Designing a minibinder against Yarrowia 5-hydroxyisourate hydrolase

The starting design is a helical minibinder of 81 residues that rests its first two helices and a loop near its C-terminus against 5-hydroxyisourate hydrolase from Yarrowia. Every structure here is a computed model of the pair, and every binding outcome is a prediction rather than a measurement.

Target sequence: MERHPITCHILDTTRGRPAENVLCQIYRIGNVSGGPQRATSETEALGKARTNKDGRVALWTLENSFPEFTTAPLPGLYKIRFETEQYFVTAANGDVEKTKSFFPFVDVHFTIPSPADAHYHIPLLISNYSYSTYRGS

Starting binder sequence: HRLTDEEVLVLAVMLERLDEIRDLTAEQLRNVQRIARKSRAKGDLQELLRAYARGESRAALRRQIERIFAKYGGTFFVSSQ

Structure prediction before any mutation:
């Protein structure tokens, strides 16, 4: 499999480039009507990954074996936590002014309905004092 | 043909400049030019960057950005501050 069913892409508007090495944690925090009723957690990540040099997460390191997560999107209520503050600290390369960030992290919540599409892509544009997301493809 | 995330990044960087009333940094400009050169929307993105370099008004640049979004089937999303 080239990629997991849920992917994300972080881009840094302060620098005009992809955001490399951002820690991302994905959670399945709820069930949805008509979908599988599985255990959920608001505190235990389903998986983790760091963005590559292109700012992308295609494959997650899963905390537990979730075969259905790797083959198709499992309906549910999801959150991805992006550790953006730590990214800016590292990206500033010692420049204190560029380490400042309004947000300690960014959480993006989204729903995968039943029936689900084949793939979900979550882009995130970040700067030290703003973020934006949109429905990706 | 929808915009890639990198192409959206170019437009987002330009929009931030317009909203915050400041020039692009040298780093921002280098990076967005690199993206534009490799883009399937190269003509539109390079023309936008040339318009910026010529000192076109904020209103003109915003309209050009909106036209690019419209051309490739995009819309502005609400950003958080």
């Amino acid at each position: 499999m080239e990629r997991h069913p849920i992917t994300c892409h972080i881009l840094d508007t302060t620098r005009g480039r992809p955001a490399e090495n951002v820690l991302c944690q994905i959670y399945r925090i709820g069930n949805v009507s008509g979908g599988p009723q599985r255990a959920t957690s608001e505190t235990e990540a389903l998986g983790k990954a760091r963005t590559n040099k292109d700012g992308r997460v295609a494959l997650w390191t899963l905390e537990n074996s979730f075969p259905e997560f790797t083959t198709a999107p499992l309906p549910g209520l999801y959150k991805i936590r992006f550790e953006t503050e730590q990214y800016f600290v590292t990206a500033a390369n010692g420049d204190v002014e560029k380490t400042k960030s309004f947000f300690p992290f960014v959480d993006v919540h989204f729903t995968i309905p039943s029936p689900a599409d084949a793939h979900y892509h979550i882009p995130l544009l970040i700067s030290n004092y703003s973020y934006s997301t949109y429905r990706g493809s | 043909h929808r915009l890639t995330d990198e192409e959206v990044l170019v437009l987002a960087v330009m929009l931030e400049r317009l909203d915050e009333i400041r020039d692009l940094t040298a780093e921002q400009l280098r990076n967005v030019q690199r993206i534009a050169r490799k883009s399937r929307a190269k003509g539109d993105l390079q023309e936008l960057l040339r318009a910026y370099a010529r000192g076109e008004s904020r209103a003109a640049l915003r309209r050009q950005i909106e036209r690019i979004f419209a051309k490739y089937g995009g819309t502005f999303f609400v950003s958080s501050q």

Residues belong to the binder unless marked as the target's. On helix 1, Asp5 hydrogen-bonds to target His9, His121 and Tyr134, and Glu6 forms a salt bridge with target Arg56. Val8 leans on target Tyr134, Leu9 lies across target Leu11, Thr13, Gly16 and Arg17, and Val13 and Glu16 meet target Thr13. On helix 2, Glu27, Gln28 and Asn31 follow the target from Thr13 to Arg17. In the loop, Phe77 touches target Tyr134 and Ser79 touches target Ser132.

In each round, a script makes substitutions in the incumbent, the best design so far.

Could Glu27 to Arg with Ser79 to Asp cost the binder some of its grip? Yes, the predicted grip loosens sharply, and the starting design stays. Glu27 lies against target Arg15, so an arginine there may bring like charges together. Asp79 also adds charge beside target Ser132. The variant has no reliable placement on the target, and either change could be responsible.

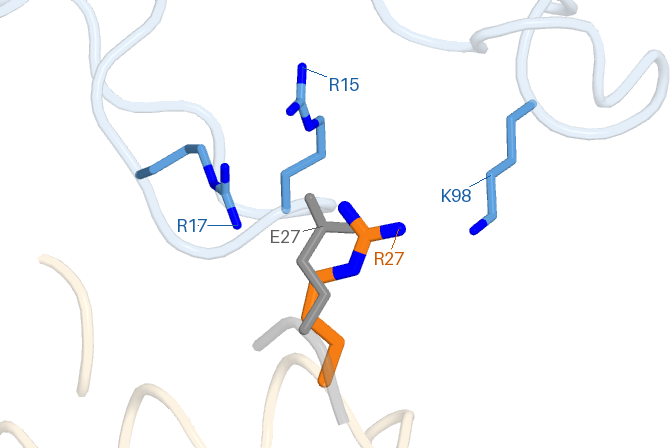
Glu27 to Arg, with the old side chain gray, the new one orange, and target Arg15, Arg17 and Lys98 blue. Each close-up shows one of several predicted models, with close polar atoms joined by dashes; some don't hold up in repeat predictions, and the text doesn't count them.

Suppose you are deciding whether to order Leu9 to Phe with Ala12 to Val: does it bind better or worse than the incumbent? Far worse, by prediction. Leu9 already fits against the target around Leu11 and Gly16, while Ala12 grazes target Thr13 and Leu125. Enlarging both may crowd this face of helix 1, though the model is too uncertain to show a clash.

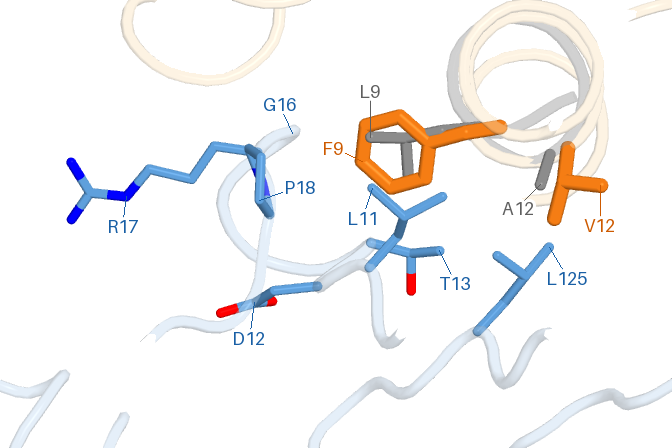
Leu9 to Phe and Ala12 to Val near target Leu11, Thr13, Gly16 and Leu125.

Where does Thr75 to Pro land relative to the incumbent? Above it in predicted binding, so Pro75 is carried forward. The threonine has no lasting contact, whereas proline rests against target Tyr134, and Asp5 gains a contact with target Pro123. Proline rings often pack well on aromatic rings and also restrict the backbone, either of which could explain the benefit in this loop.

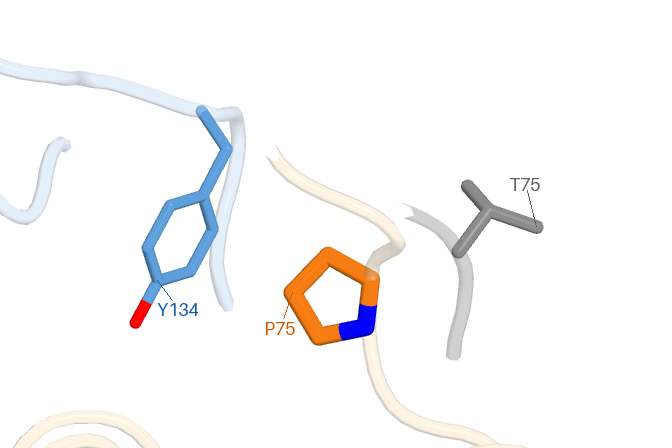
Thr75 to Pro beside target Tyr134.

Could Arg2 to Glu, Asp5 to Glu, Val8 to Ala and Ser80 to Glu weaken the hold? Yes, the computed hold is much weaker, and no dependable complex emerges. Glutamate keeps the charge of Asp5 but may overreach its hydrogen-bond partners, while alanine offers target Tyr134 less surface than Val8 does. Arg2 and Ser80 only brush the target, which makes them less obvious suspects without clearing them.

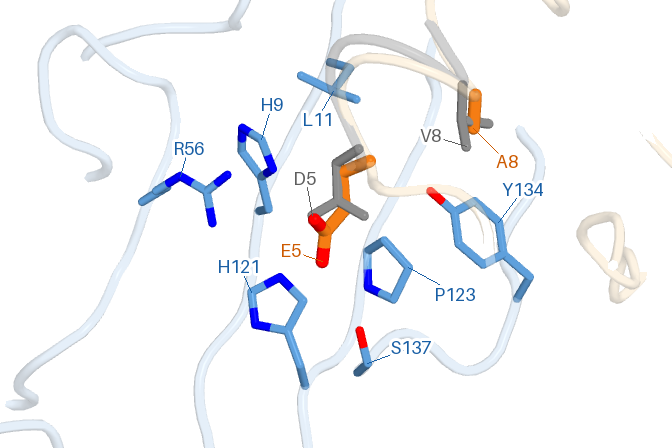
Asp5 to Glu and Val8 to Ala near target His9, His121 and Tyr134.

If you ordered Val32 to Ile with Ala59 to Pro, should you expect better or worse binding? Better, the prediction says, and the pair joins the incumbent. Position 32 on helix 2 skims target Gly16 before and after, and position 59 on helix 4 has no steady contact in either form. These contacts do not explain the gain.

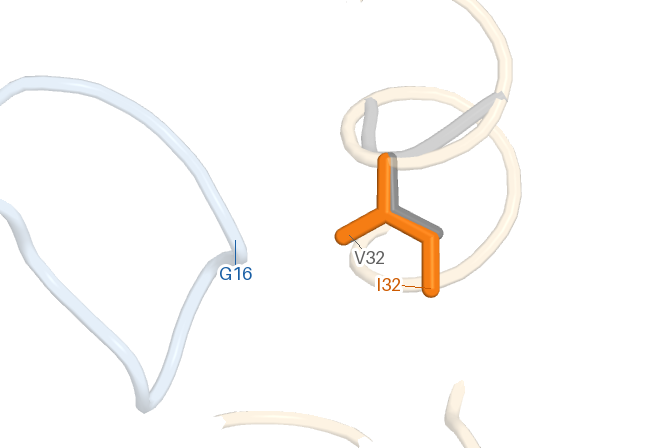
Val32 to Ile beside target Gly16.

Where does a variant with Val8 to Ile, Glu16 to Asp and Glu27 to Tyr land? Far below the incumbent in predicted binding, with its position on the target unresolved. The shorter aspartate may miss the hydrogen bond from Glu16 to target Thr13. Tyrosine cannot supply the salt bridges that Glu27 makes in this incumbent with target Arg15 and Lys98. The effect of Ile8 beside target Tyr134 cannot be separated from these.

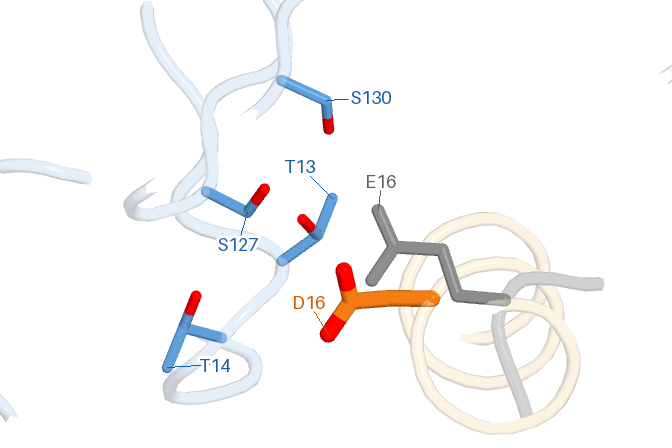
Glu16 to Asp near target Thr13, Thr14, Ser127 and Ser130.

Could Glu27 to Phe with Pro75 to Val loosen the grip? Yes, the modelled grip loosens greatly, and the binder finds no convincing seat. Phenylalanine removes the negative charge facing target Arg15 and Lys98, and valine gives up the proline ring on target Tyr134. Both losses plausibly matter.

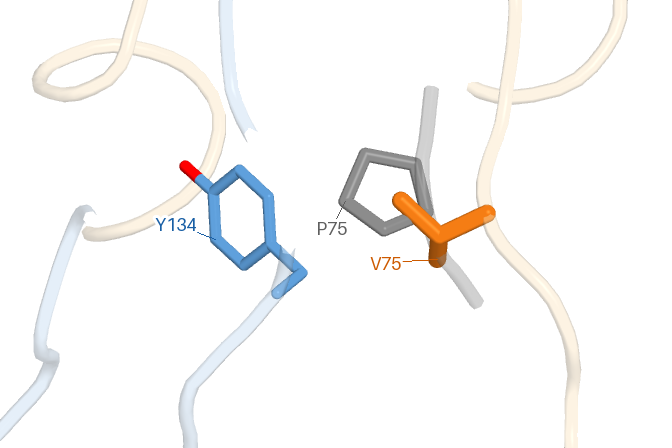
Pro75 to Val beside target Tyr134, with the variant laid onto the earlier design's pose.

Would a design with Val8 to Met, Val13 to Ile, Glu16 to His and Val78 to Ile bind better or worse? Much worse, as computed. Val13 and Glu16 both engage target Thr13, so extra bulk and a different hydrogen-bonding group may upset that shared site. Val8 rests on target Tyr134, and Val78 grazes target Ser132 and Thr133. Without a trustworthy structure, no single change can be blamed.

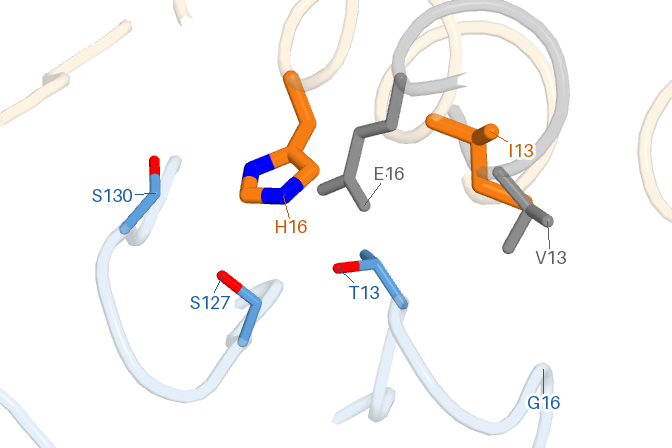
Glu16 to His and Val13 to Ile near target Thr13, Gly16, Ser127 and Ser130.

Where do Pro59 to Ala and Pro75 to Thr, both returns to starting residues, leave the design? Below the incumbent in predicted binding, so both prolines stay. Thr75 only brushes target Tyr134, and Asp5 loses target Pro123, although Leu9 picks up target Leu125. Position 59 remains out of steady contact. This agrees with the earlier benefit of Pro75 alone, but leaves the contribution of Pro59 open.

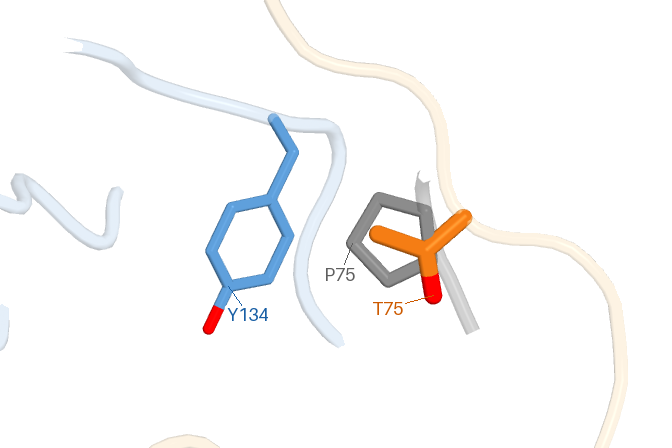
Pro75 to Thr beside target Tyr134.

Might Leu9 to Val with Val13 to Lys cost some grip? Yes, a great deal in the prediction, which yields no clear binding arrangement. Valine may be too short to span the patch Leu9 covers between target Leu11 and Arg17. Lysine puts a long, charged chain where Val13 sits compactly on target Thr13, which may also be costly.

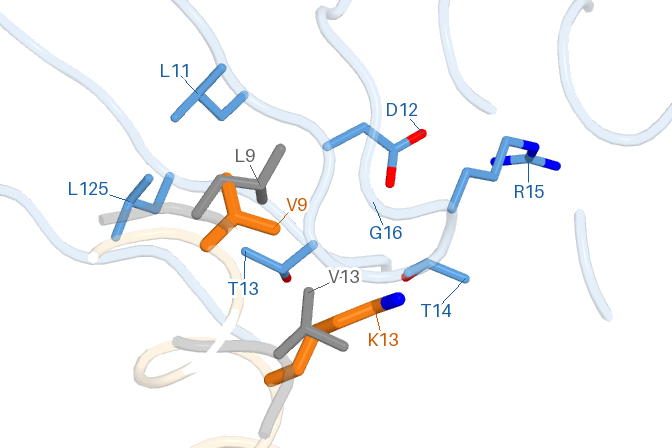
Leu9 to Val and Val13 to Lys near target Leu11, Thr13, Arg15 and Gly16.

If you are weighing an order for Glu27 to Tyr, Ile35 to Val and Gln81 to Arg, should you expect binding to rise or fall? It is predicted to fall steeply, and the new contacts cannot be read. Ile35 has only a glancing contact with target Gly16, as Gln81 does with target Tyr131. Losing the Glu27 salt bridges is the likelier cause, since every replacement there so far accompanies a large drop.

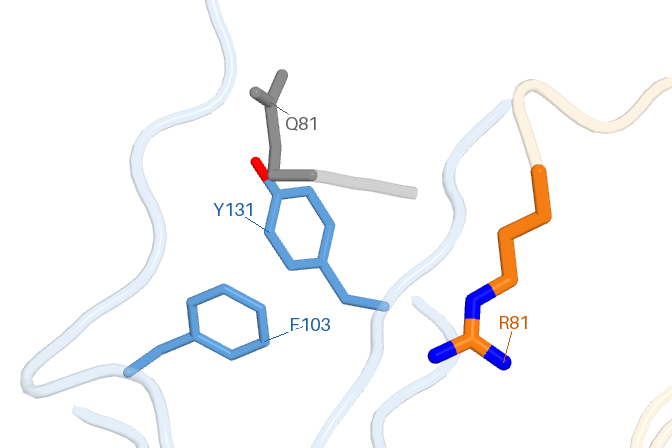
Gln81 to Arg near target Phe103 and Tyr131, overlaid on the earlier design's pose.

Where does Gln28 to Trp with Gln81 to Leu stand against the incumbent? Far below it in computed binding, with no credible docking. Gln28 hydrogen-bonds to the backbone of target Thr13 and Thr14 and lies against target Thr14 and Arg15. A bulky indole probably cannot reproduce that close amide fit. Gln81 has little contact to lose, though its replacement may contribute.

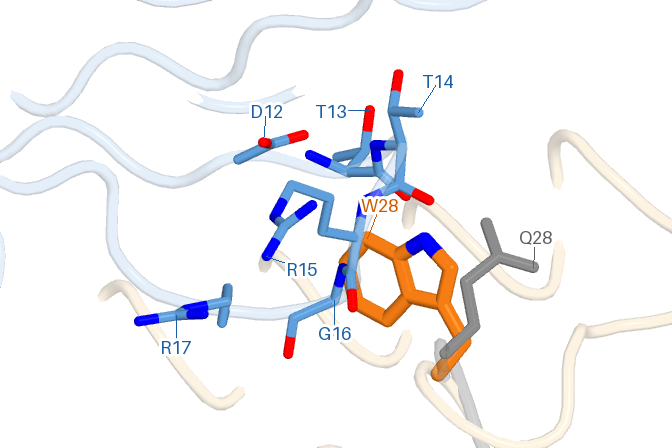
Gln28 to Trp beside target Asp12 through Arg17, overlaid on the earlier design's pose.

Could Ala12 to Ile, Ile32 to Gln, Pro75 to Ala and Ser79 to Tyr reduce the hold? Yes, the predicted hold drops severely, and the complex becomes uncertain. Alanine removes the ring that meets target Tyr134. The other positions touch lightly: Ala12 at target Thr13 and Leu125, Ile32 at target Gly16, and Ser79 at target Tyr131 and Ser132. A light touch need not mean spare room, so Ile12 or Tyr79 may crowd the surface.

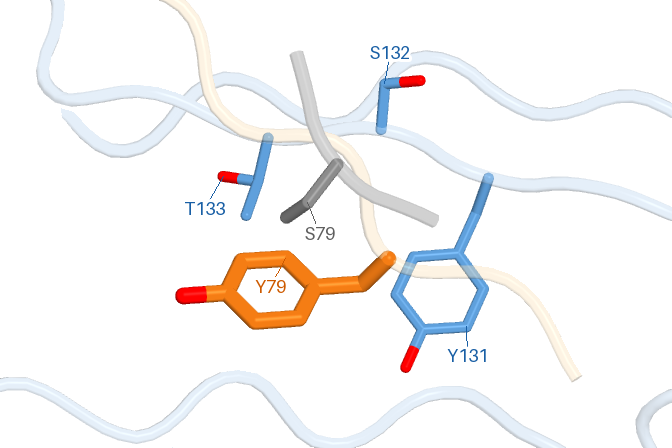
Ser79 to Tyr near target Tyr131, Ser132 and Thr133.

Does a variant with Val8 to Ile, Arg17 to Ala, Lys42 to Arg and Glu66 to Asp bind better or worse? Better, by prediction, and all four substitutions are kept. Ile8 preserves the contact with target Tyr134 using a slightly larger hydrophobic side chain, while binder positions 17, 42 and 66 have no stable contact before or after. Closer packing is possible but unproven. The result does suggest that the earlier loss involving Ile8 owed more to Asp16 or Tyr27.

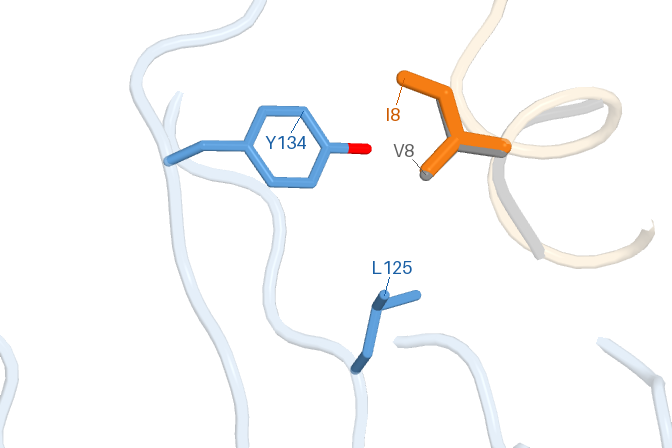
Val8 to Ile near target Leu125 and Tyr134.

Where do Glu6 to Phe, Glu16 to Gln, Gln28 to Ser and Asn31 to Met put the design? Far below the incumbent in predicted binding, without a reliable fit. Phenylalanine cannot form the salt bridge to target Arg56, and methionine lacks the amide with which Asn31 can bond to the backbone of target Arg15. Serine may fall short of the backbone Gln28 reaches, and Gln16 may alter the bond to target Thr13. Several polar links are thus at risk together.

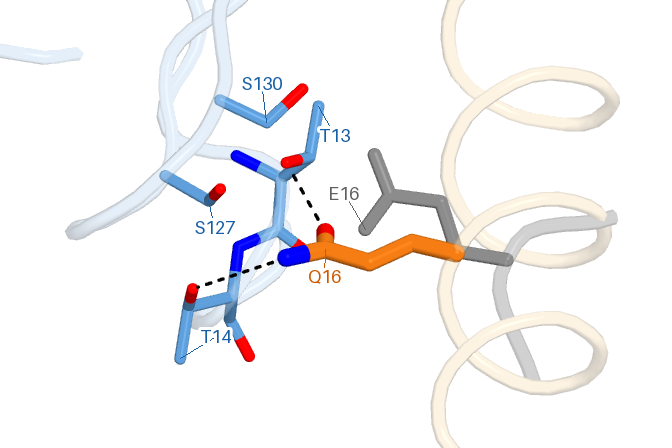
Glu16 to Gln near target Thr13, Thr14, Ser127 and Ser130.

Could Asp5 to Asn, Glu6 to Ala, Val13 to Asn and Glu27 to Lys cost the binder grip? Yes, the expected loss is large, and the model settles on no firm placement. The set removes acids facing target His9, His121, Arg56 and Arg15, and makes the contact with target Thr13 polar. A poorer charge match is a reasonable inference, especially with lysine beside target Arg15.

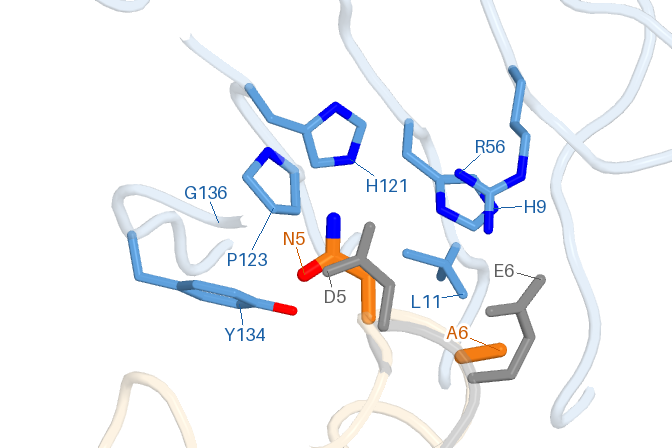
Asp5 to Asn and Glu6 to Ala near target His9, Arg56, His121 and Tyr134, overlaid on the earlier design's pose.

Would ordering Ile21 to Glu get you a stronger or a weaker binder? Neither, as predicted binding is about the same, and the incumbent stays. This loop position makes no persistent contact with either side chain, which probably explains why it tolerates such a change in chemistry.

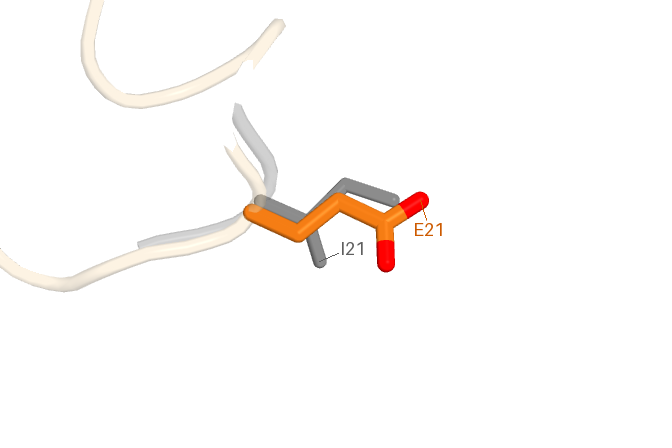
Ile21 to Glu, with no target residue close enough to be drawn.

Where does a variant with Thr4 to Ser, Arg34 to Ala and Gly74 to Ser land? Above the incumbent in predicted binding, and it takes over. None of these positions holds a steady contact before or after, so the contacts offer no explanation. Ser4 adjoins Asp5 and Ser74 adjoins Pro75, making an indirect effect on their positioning conceivable.

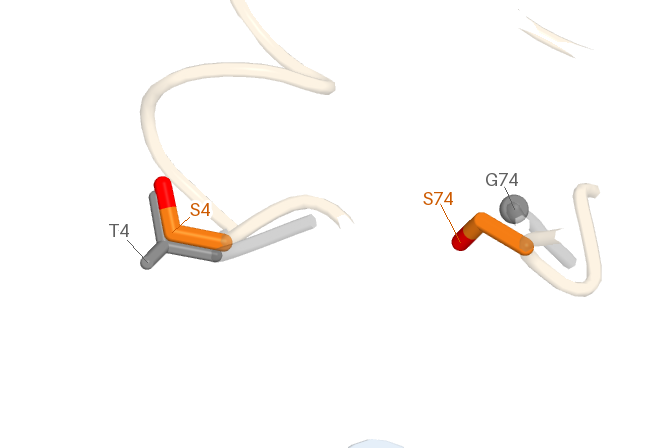
Thr4 to Ser and Gly74 to Ser, with no target residue near enough to be drawn.

That design is the overall best, with predicted binding far better than the start and a well-defined modelled interface. It carries Ser4, Ile8, Ala17, Ile32, Ala34, Arg42, Pro59, Asp66, Ser74 and Pro75. The original contacts on helices 1 and 2 persist, and Ile32 now rests against target Gly16. Pro75, Phe77 and Ser79 are not among its steady contacts, so the loop's direct role is less certain.

Final binder sequence: HRLSDEEILVLAVMLEALDEIRDLTAEQLRNIQAIARKSRARGDLQELLRAYARGESRPALRRQIDRIFAKYGSPFFVSSQ

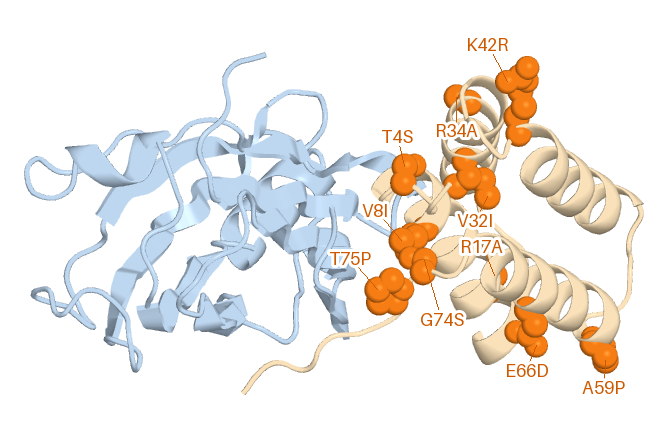
The whole final complex, with the target pale blue, the binder pale orange, and side chains that differ from the start as orange spheres.

For this target, the predictions favor keeping a polar framework: a short acid at binder position 5 for target His9, His121 and Tyr134, and glutamates at 6, 16 and 27 for target Arg56, Thr13 and Arg15 respectively. The amides of Gln28 and Asn31 suit the backbone of the target's Thr13 to Arg15 loop. Among these, the predictions favor moderately sized hydrophobic residues, with isoleucine or valine at 8, leucine at 9, valine at 13 and isoleucine at 32, plus a small alanine at 12. Proline at 75 is the only substitution predicted to help when tested alone.

They disfavor variants that remove or reverse the interface acids, put aromatic bulk at 9, 27 or 28, enlarge position 12 or make position 13 polar. Those changes all come in combinations, so each warning is an inference. The predicted gains come from designs that leave the polar framework intact and change mostly residues at the edge of the interface or beyond it.